Changing a minibinder against a MarR family regulator

The target is a MarR family transcriptional regulator from Sphingomonadales. The site is a mostly helical patch with neighboring strands and loops, and the binder is a helical chain of 68 residues. All structures and binding outcomes here come from computer prediction, and none has been measured.

Target sequence: MNEARDNLGPLDRLAGYHFRRTSSAMRKDFEKAVDGLGISQVSFAVLSVISANPGIRQGEVGRMLDIQRANMVTMIGDLTKSELVTRGRDESDRRAVTLSLTPRGQDQLAASLARIQAREAKALEGLDEKQVAALIATLNAIRRNCENAD

Starting binder sequence: MSEEEVIRKYKEVKKLAGEFADKYEGDPEKFSEAMRKRLKELDPEVKRHLAKHADEQQNFFLARVLRE

Co-folded model of the target and the binder:
Amino acid sequence: MNEARDNLGPLDRLAGYHFRRTSSAMRKDFEKAVDGLGISQVSFAVLSVISANPGIRQGEVGRMLDIQRANMVTMIGDLTKSELVTRGRDESDRRAVTLSLTPRGQDQLAASLARIQAREAKALEGLDEKQVAALIATLNAIRRNCENAD
Amino acid sequence: MSEEEVIRKYKEVKKLAGEFADKYEGDPEKFSEAMRKRLKELDPEVKRHLAKHADEQQNFFLARVLRE
């Protein structure tokens, strides 16, 4: 079993390959952590950004999370229908949709976050705080480099 | 259809979807209906290729509407 990994050839030296495999594993852990709560990784991210920025414009959430505008329209529609998010209008531009969490949305986010944090702590076992911070900083730097190359 | 033709047409449809998303930002039902109406005009084979490409780009709304 372990020797099959040694046969990855050039893939084994590609950071992008290892990132993809790790991301897939962590996404599965996320799904297990929130099983039964009716929340996806993407909707959790959306709720988190709105929680941190009450009254944020819908377009800004999409830009921050690199979510296509069409997906934002329908996802916010679904979250509003589920009573997790409320829509408002921007005072300076009444055509802009602004977003805030309802009390139900805040509770759903808190419950999901607690489960996700517990699962992530297990995934990061053996890493200290400096290692985790350096990992996050490195991931941010890589993402910026990829986005700037466009 | 060649890959280049699919990508070019996808960019056109994606731009249109963005414009409609802005126009109907607070009205997901009108947004979805407007997109359905516009995309029904496309040749079914073209829609099939675009839907597959939209899945690859993680534009799941477009992929769904293109398959209707």
């Amino acid at each position: 079993m372990n020797e099959a990994r040694d046969n990855l050839g050039p893939l084994d030296r590609l950071a992008g390959y290892h990132f993809r495999r790790t991301s897939s594993a962590m996404r599965k852990d996320f799904e297990k952590a929130v099983d039964g709560l009716g929340i996806s990784q993407v909707s959790f991210a959306v709720l988190s950004v709105i929680s941190a920025n009450p009254g944020i414009r819908q377009g800004e959430v999409g830009r921050m999370l690199d979510i296509q505008r069409a997906n934002m329209v329908t996802m916010i529609g679904d979250l509003t229908k589920s009573e997790l998010v409320t829509r408002g209008r921007d005072e300076s531009d009444r055509r802009a949709v602004t977003l805030s969490l309802t009390p139900r949305g805040q509770d759903q986010l808190a419950a999901s976050l607690a489960r996700i944090q517990a699962r992530e702590a297990k995934a990061l076992e053996g890493l200290d705080e400096k290692q985790v911070a350096a990992l996050i900083a490195t991931l941010n730097a890589i993402r910026r480099n990829c986005e700037n190359a466009d | 259809m060649s890959e280049e033709e699919v990508i070019r047409k996808y960019k056109e449809v994606k731009k249109l979807a963005g414009e409609f998303a802005d126009k109907y930002e607070g009205d997901p039902e009108k947004f979805s209906e407007a997109m359905r109406k516009r995309l029904k005009e496309l040749d079914p084979e073209v829609k099939r290729h675009l839907a597959k490409h939209a899945d690859e780009q993680q534009n799941f709304f477009l992929a769904r509407v293109l398959r209707e």

At the start, binder A21 and D22 lie against target R69, with D22 forming a salt bridge. Binder E25, P28 and F31 touch a surface that includes target V97, V73 and T74, while binder residues 57 to 61 run past target Q68, A70 and N71. Every change is to the binder, and each design is built on and compared with the best design so far.

Carrying E25→K and G26→N, the binder is predicted to bind far less readily. Loop residue E25 had rested on target Q58 and V97 and hydrogen-bonded to the V97 backbone, while G26 only grazed target R87 and V97. No reliable pose emerges. A positive charge near target arginines, or the loss of glycine's flexibility, could be responsible.

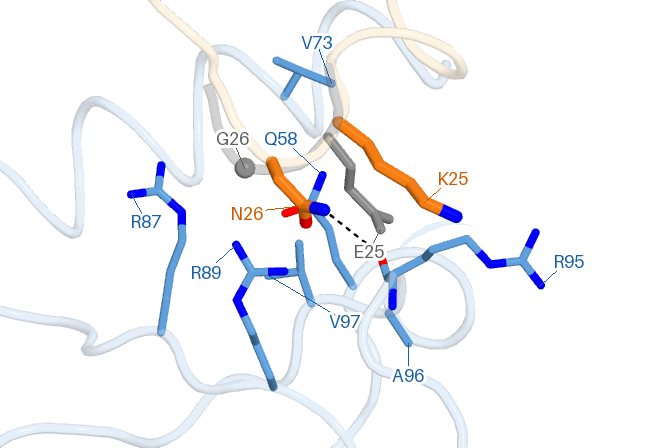
E25→K and G26→N near target Q58, R87, R95 and V97, with old side chains in gray, new ones in orange and target residues in blue. Dashes in these pictures mark polar contacts in a single prediction; the text goes by what most predictions agree on, which may be fewer bonds.

Y10→I with F61→K probably leaves the binder binding less tightly. Y10, in the first helix, only brushed target Q68, but F61, in the fourth, lay on target A70 and T74. The variant has no dependable pose. Lysine seems a poor substitute for a ring on these small side chains, though Y10→I may contribute.

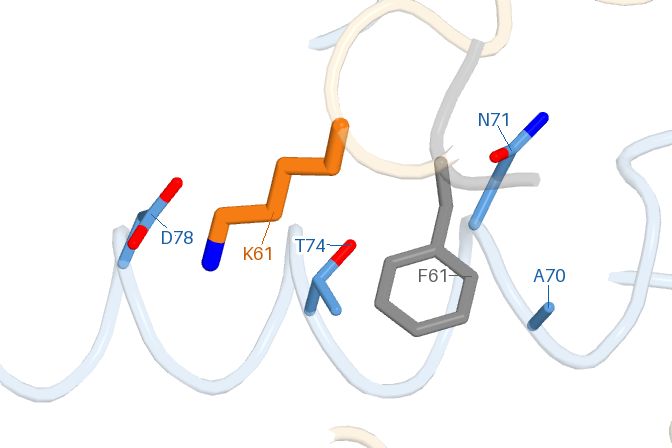
F61→K, laid onto the earlier pose, near target A70, N71 and T74.

With E19→D and E25→D, the predicted interaction suffers greatly, and the binder's placement becomes uncertain. E19 was at the fringe of target R69. Both changes keep the charge and shorten the side chain, so one possibility is that D25 cannot reach the V97 backbone as E25 did.

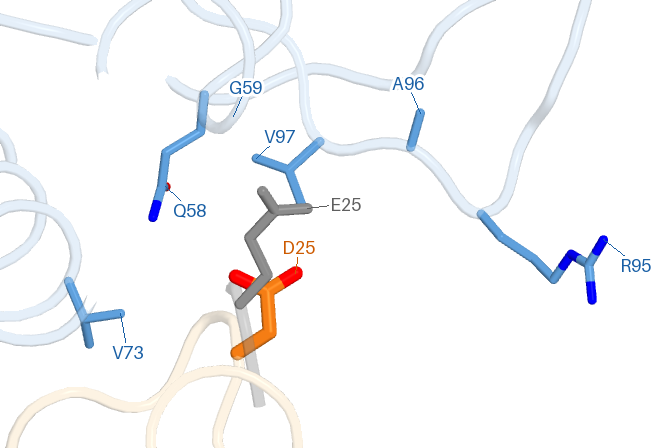
E25→D near target Q58, R95 and V97.

With E25→K and E29→K, the modelled hold on the target loosens. E29, in the second helix, had no lasting target contact, whereas E25 touched target Q58 and V97. Again there is no trustworthy pose. Both designs with K25 fall behind, which casts suspicion on that lysine without isolating it.

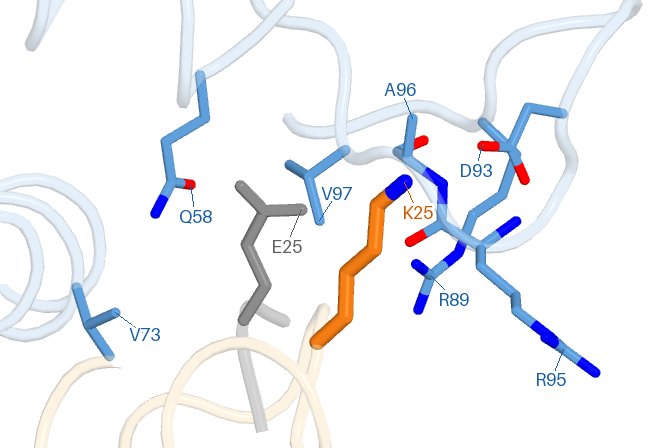
E25→K, laid onto the earlier pose, near target Q58, R95 and V97.

K14→S with P28→N sharply reduces predicted binding. K14 hardly reached target Q68, while P28 sat on target V73 and G77. With no convincing pose to inspect, a reasonable guess is that polar asparagine suits this shallow surface less well than proline's compact ring.

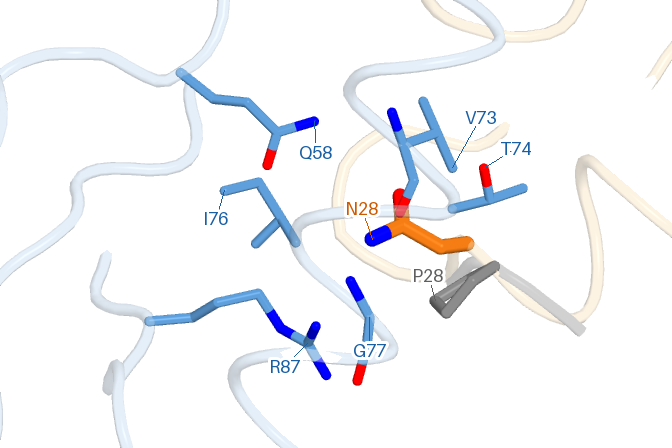
P28→N, laid onto the earlier pose, near target V73, T74 and G77.

Given N59→H, the binder is predicted to bind far more readily. In the loop before the fourth helix, N59 had both leaned on and hydrogen-bonded to target Q68, and histidine keeps only the packing. Backbone hydrogen bonds from binder Q57 to target Q68 and from binder Q58 to target N71 also disappear. The flat ring may fit Q68 better, but the contacts do not explain so large a gain. This becomes the best design so far.

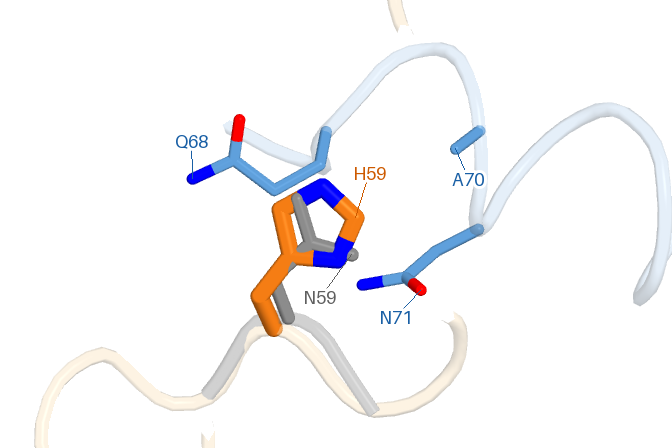
N59→H near target Q68, A70 and N71.

K14→L with H59→N probably leaves the binder binding much less tightly. The pose shifts: both positions leave target Q68, with L14 lying against target Q117 and N59 skimming target L113 and Q117. Giving up the histidine likely accounts for some of the loss, and the new leucine may encourage the other placement.

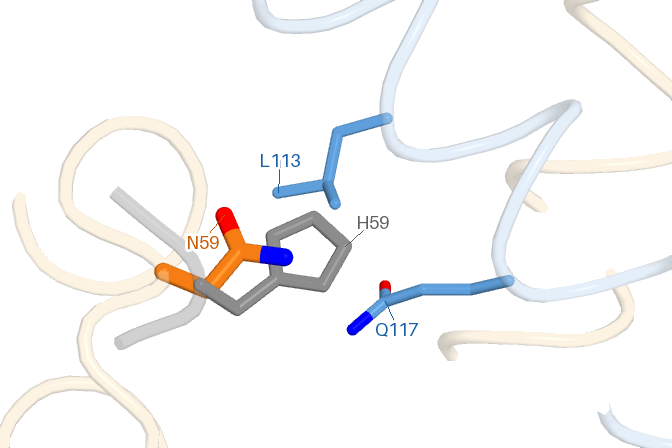
H59→N near target L113 and Q117, with the old binder laid onto the new pose.

For G26→Q with F31→Y, the computed interaction suffers badly, and no pose is reliable. F31, in the second helix, had covered target A70, V73 and T74, where an added hydroxyl may be hard to accommodate. Glutamine could also strain the loop at G26, which scarcely touched the target.

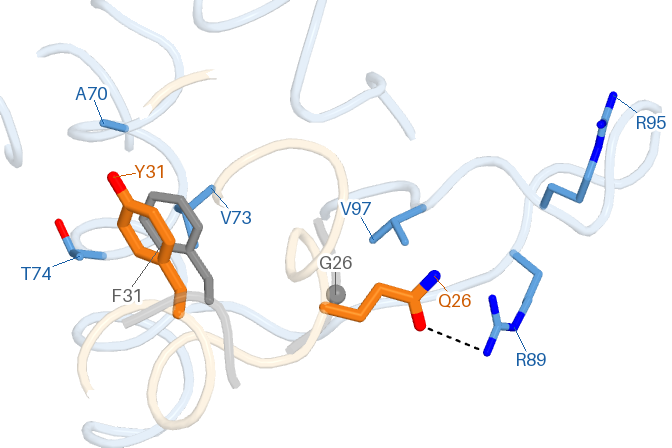
F31→Y and G26→Q near target A70, V73, T74, R95 and V97.

With E25→P and F60→W, the predicted hold tightens. E25 had been resting on target Q58 and V97. Proline keeps the V97 contact, and its backbone hydrogen-bonds to target Q58. F60, in the fourth helix, only grazed target N71, whereas the larger tryptophan reaches target V42, I67, N71 and M75. A stiffer loop and better cover of these mostly nonpolar residues could both help. The two changes are carried forward.

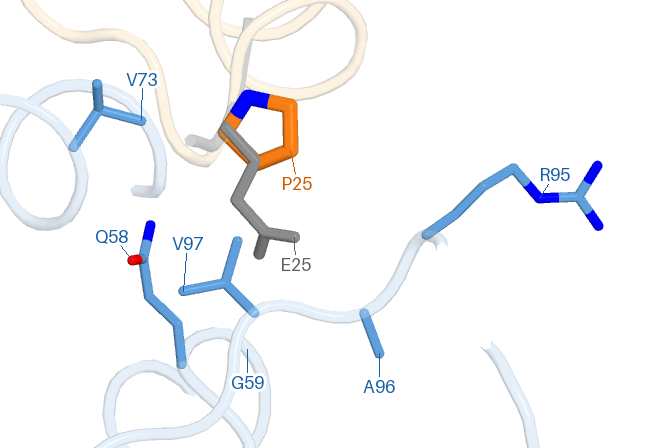
E25→P near target Q58, V73 and V97.

E12→K leaves predicted binding about as it was. Neither side chain makes steady contact with the target from this spot in the first helix, which probably explains why the charge reversal is tolerated. The best design so far keeps E12.

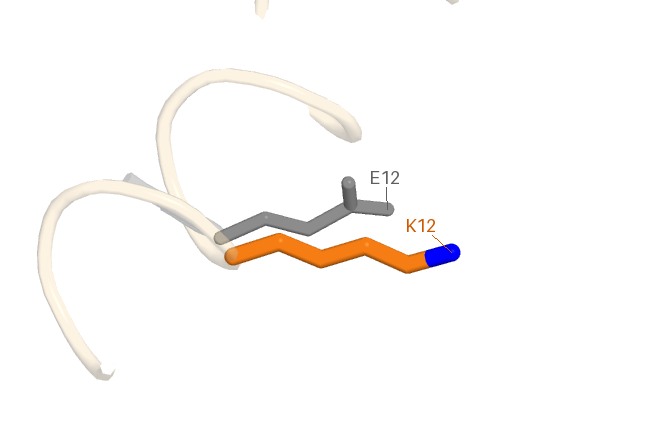
E12→K, with no target residue close enough to be drawn.

Carrying A17→L and P28→Y, the binder is expected to bind far less readily. A17, in the first helix, sat just at the edge of target A70, and P28 lay on target V73 and G77. Both replacements are bulkier and may hold the surfaces apart, though there is no dependable pose to confirm it.

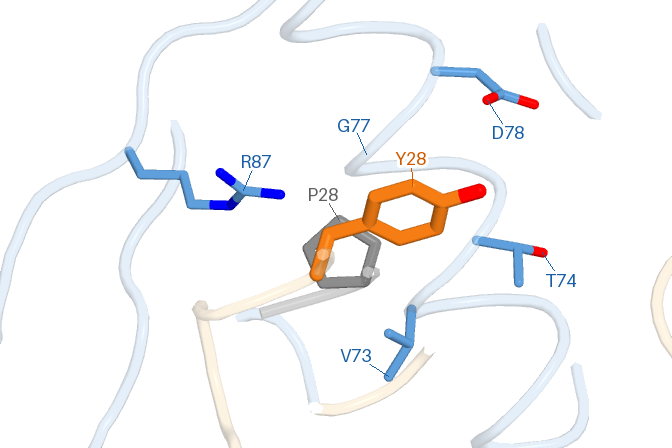
P28→Y near target V73, T74 and G77.

F61→H probably leaves the binder binding less tightly. Histidine keeps the same contacts, lying on target A70 and T74 with a backbone hydrogen bond to target N71. The difference presumably lies in the ring itself, which is smaller and more polar, and so a poorer match for the methyl groups of alanine and threonine.

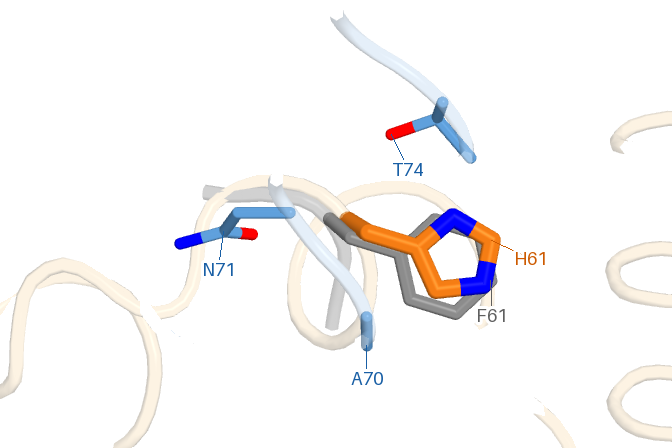
F61→H near target A70, N71 and T74.

With A17→M and G26→D, the predicted interaction suffers heavily, and the pose is uncertain. Both original residues are tiny and made only glancing contact, A17 with target A70 and G26 with target R87 and V97. Every larger replacement at either position has come with a large loss, suggesting tight space or a need for glycine in the loop, although none was tested alone.

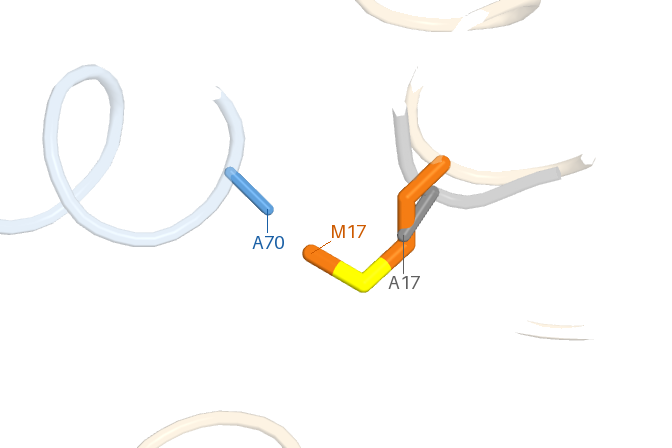
A17→M, laid onto the earlier pose, near target A70.

With H59→N and W60→F, the modelled hold loosens greatly. Asparagine regains its hydrogen bond to target Q68, but phenylalanine gives up target V42, I67 and M75 and only brushes N71. P25 is still present, so it cannot make up for losing these two rings together.

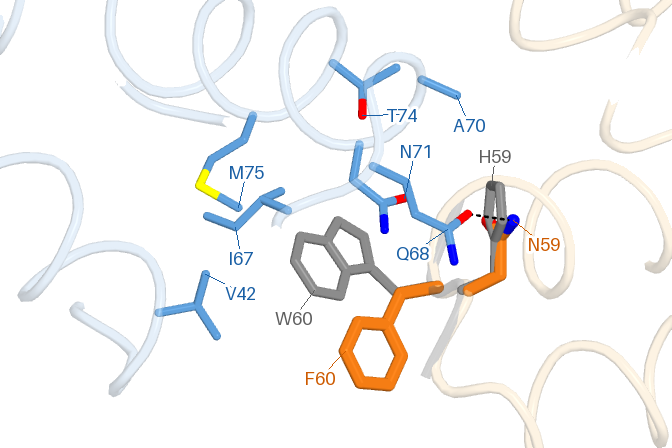
W60→F and H59→N near target V42, I67, Q68, N71 and M75.

F31→L with R64→K boosts predicted binding. Leucine stays on target A70 and V73 but gives up T74. Binder P28 moves from target G77 to T74, and binder A21 gains target A70. In the fourth helix, R64 only grazed target T74, and K64 makes no lasting contact. The smaller leucine may let its neighbors settle closer, but the credit cannot be divided. Both changes are kept.

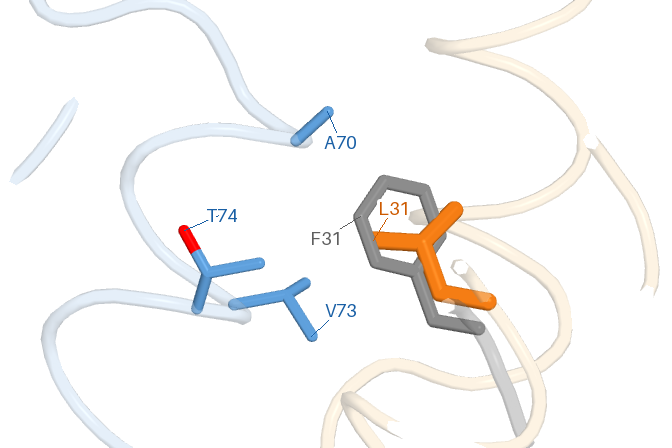
F31→L near target A70, V73 and T74.

Given H59→V and W60→L, the binder is predicted to bind far less readily. H59 had lain on target Q68, and W60 on target V42, N71 and M75, but neither replacement stays in touch. Binder P28 loses target T74, and binder Q58, W60 and F61 lose backbone hydrogen bonds to target N71. Binder Q57 gains hydrogen bonds to target D66, Q68 and N71, apparently too little to compensate. Nonpolar character alone seems insufficient without the reach of the rings.

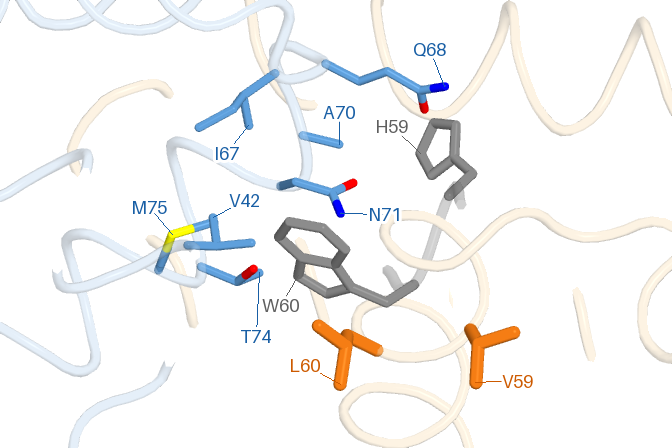
W60→L and H59→V near target V42, Q68, N71 and M75.

The best design overall carries E25→P, F31→L, N59→H, F60→W and R64→K. It is predicted to bind far better than the starting binder, and its interface is modelled with confidence.

Final binder sequence: MSEEEVIRKYKEVKKLAGEFADKYPGDPEKLSEAMRKRLKELDPEVKRHLAKHADEQQHWFLAKVLRE

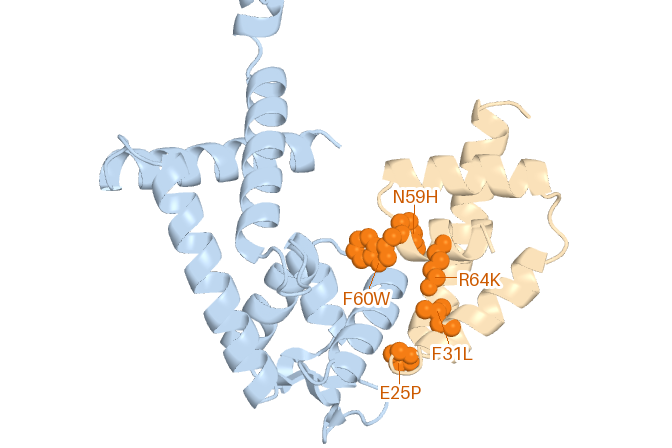
The final complex, with the target in pale blue, the binder in pale orange and side chains that differ from the start as orange spheres.

The predictions favor three consecutive rings on the binder: histidine at 59 against target Q68, tryptophan at 60 across target V42, N71 and M75, and phenylalanine at 61 on target A70 and T74. Backbone hydrogen bonds from binder 58, 60 and 61 to target N71 accompany them. Single changes support the choices at 59 and 61, while the others rest on paired changes.

Elsewhere they favor compact nonpolar side chains, with P25 on target V97, P28 on target V73 and T74, and L31 on target A70 and V73. Binder A21 and D22 remain against target R69, though neither was varied. The predictions argue against polar replacements at 61, smaller side chains at 59 and 60 and, less firmly, lysine or aspartate at 25, asparagine at 28, tyrosine at 28 or 31, and added bulk at 17 or 26.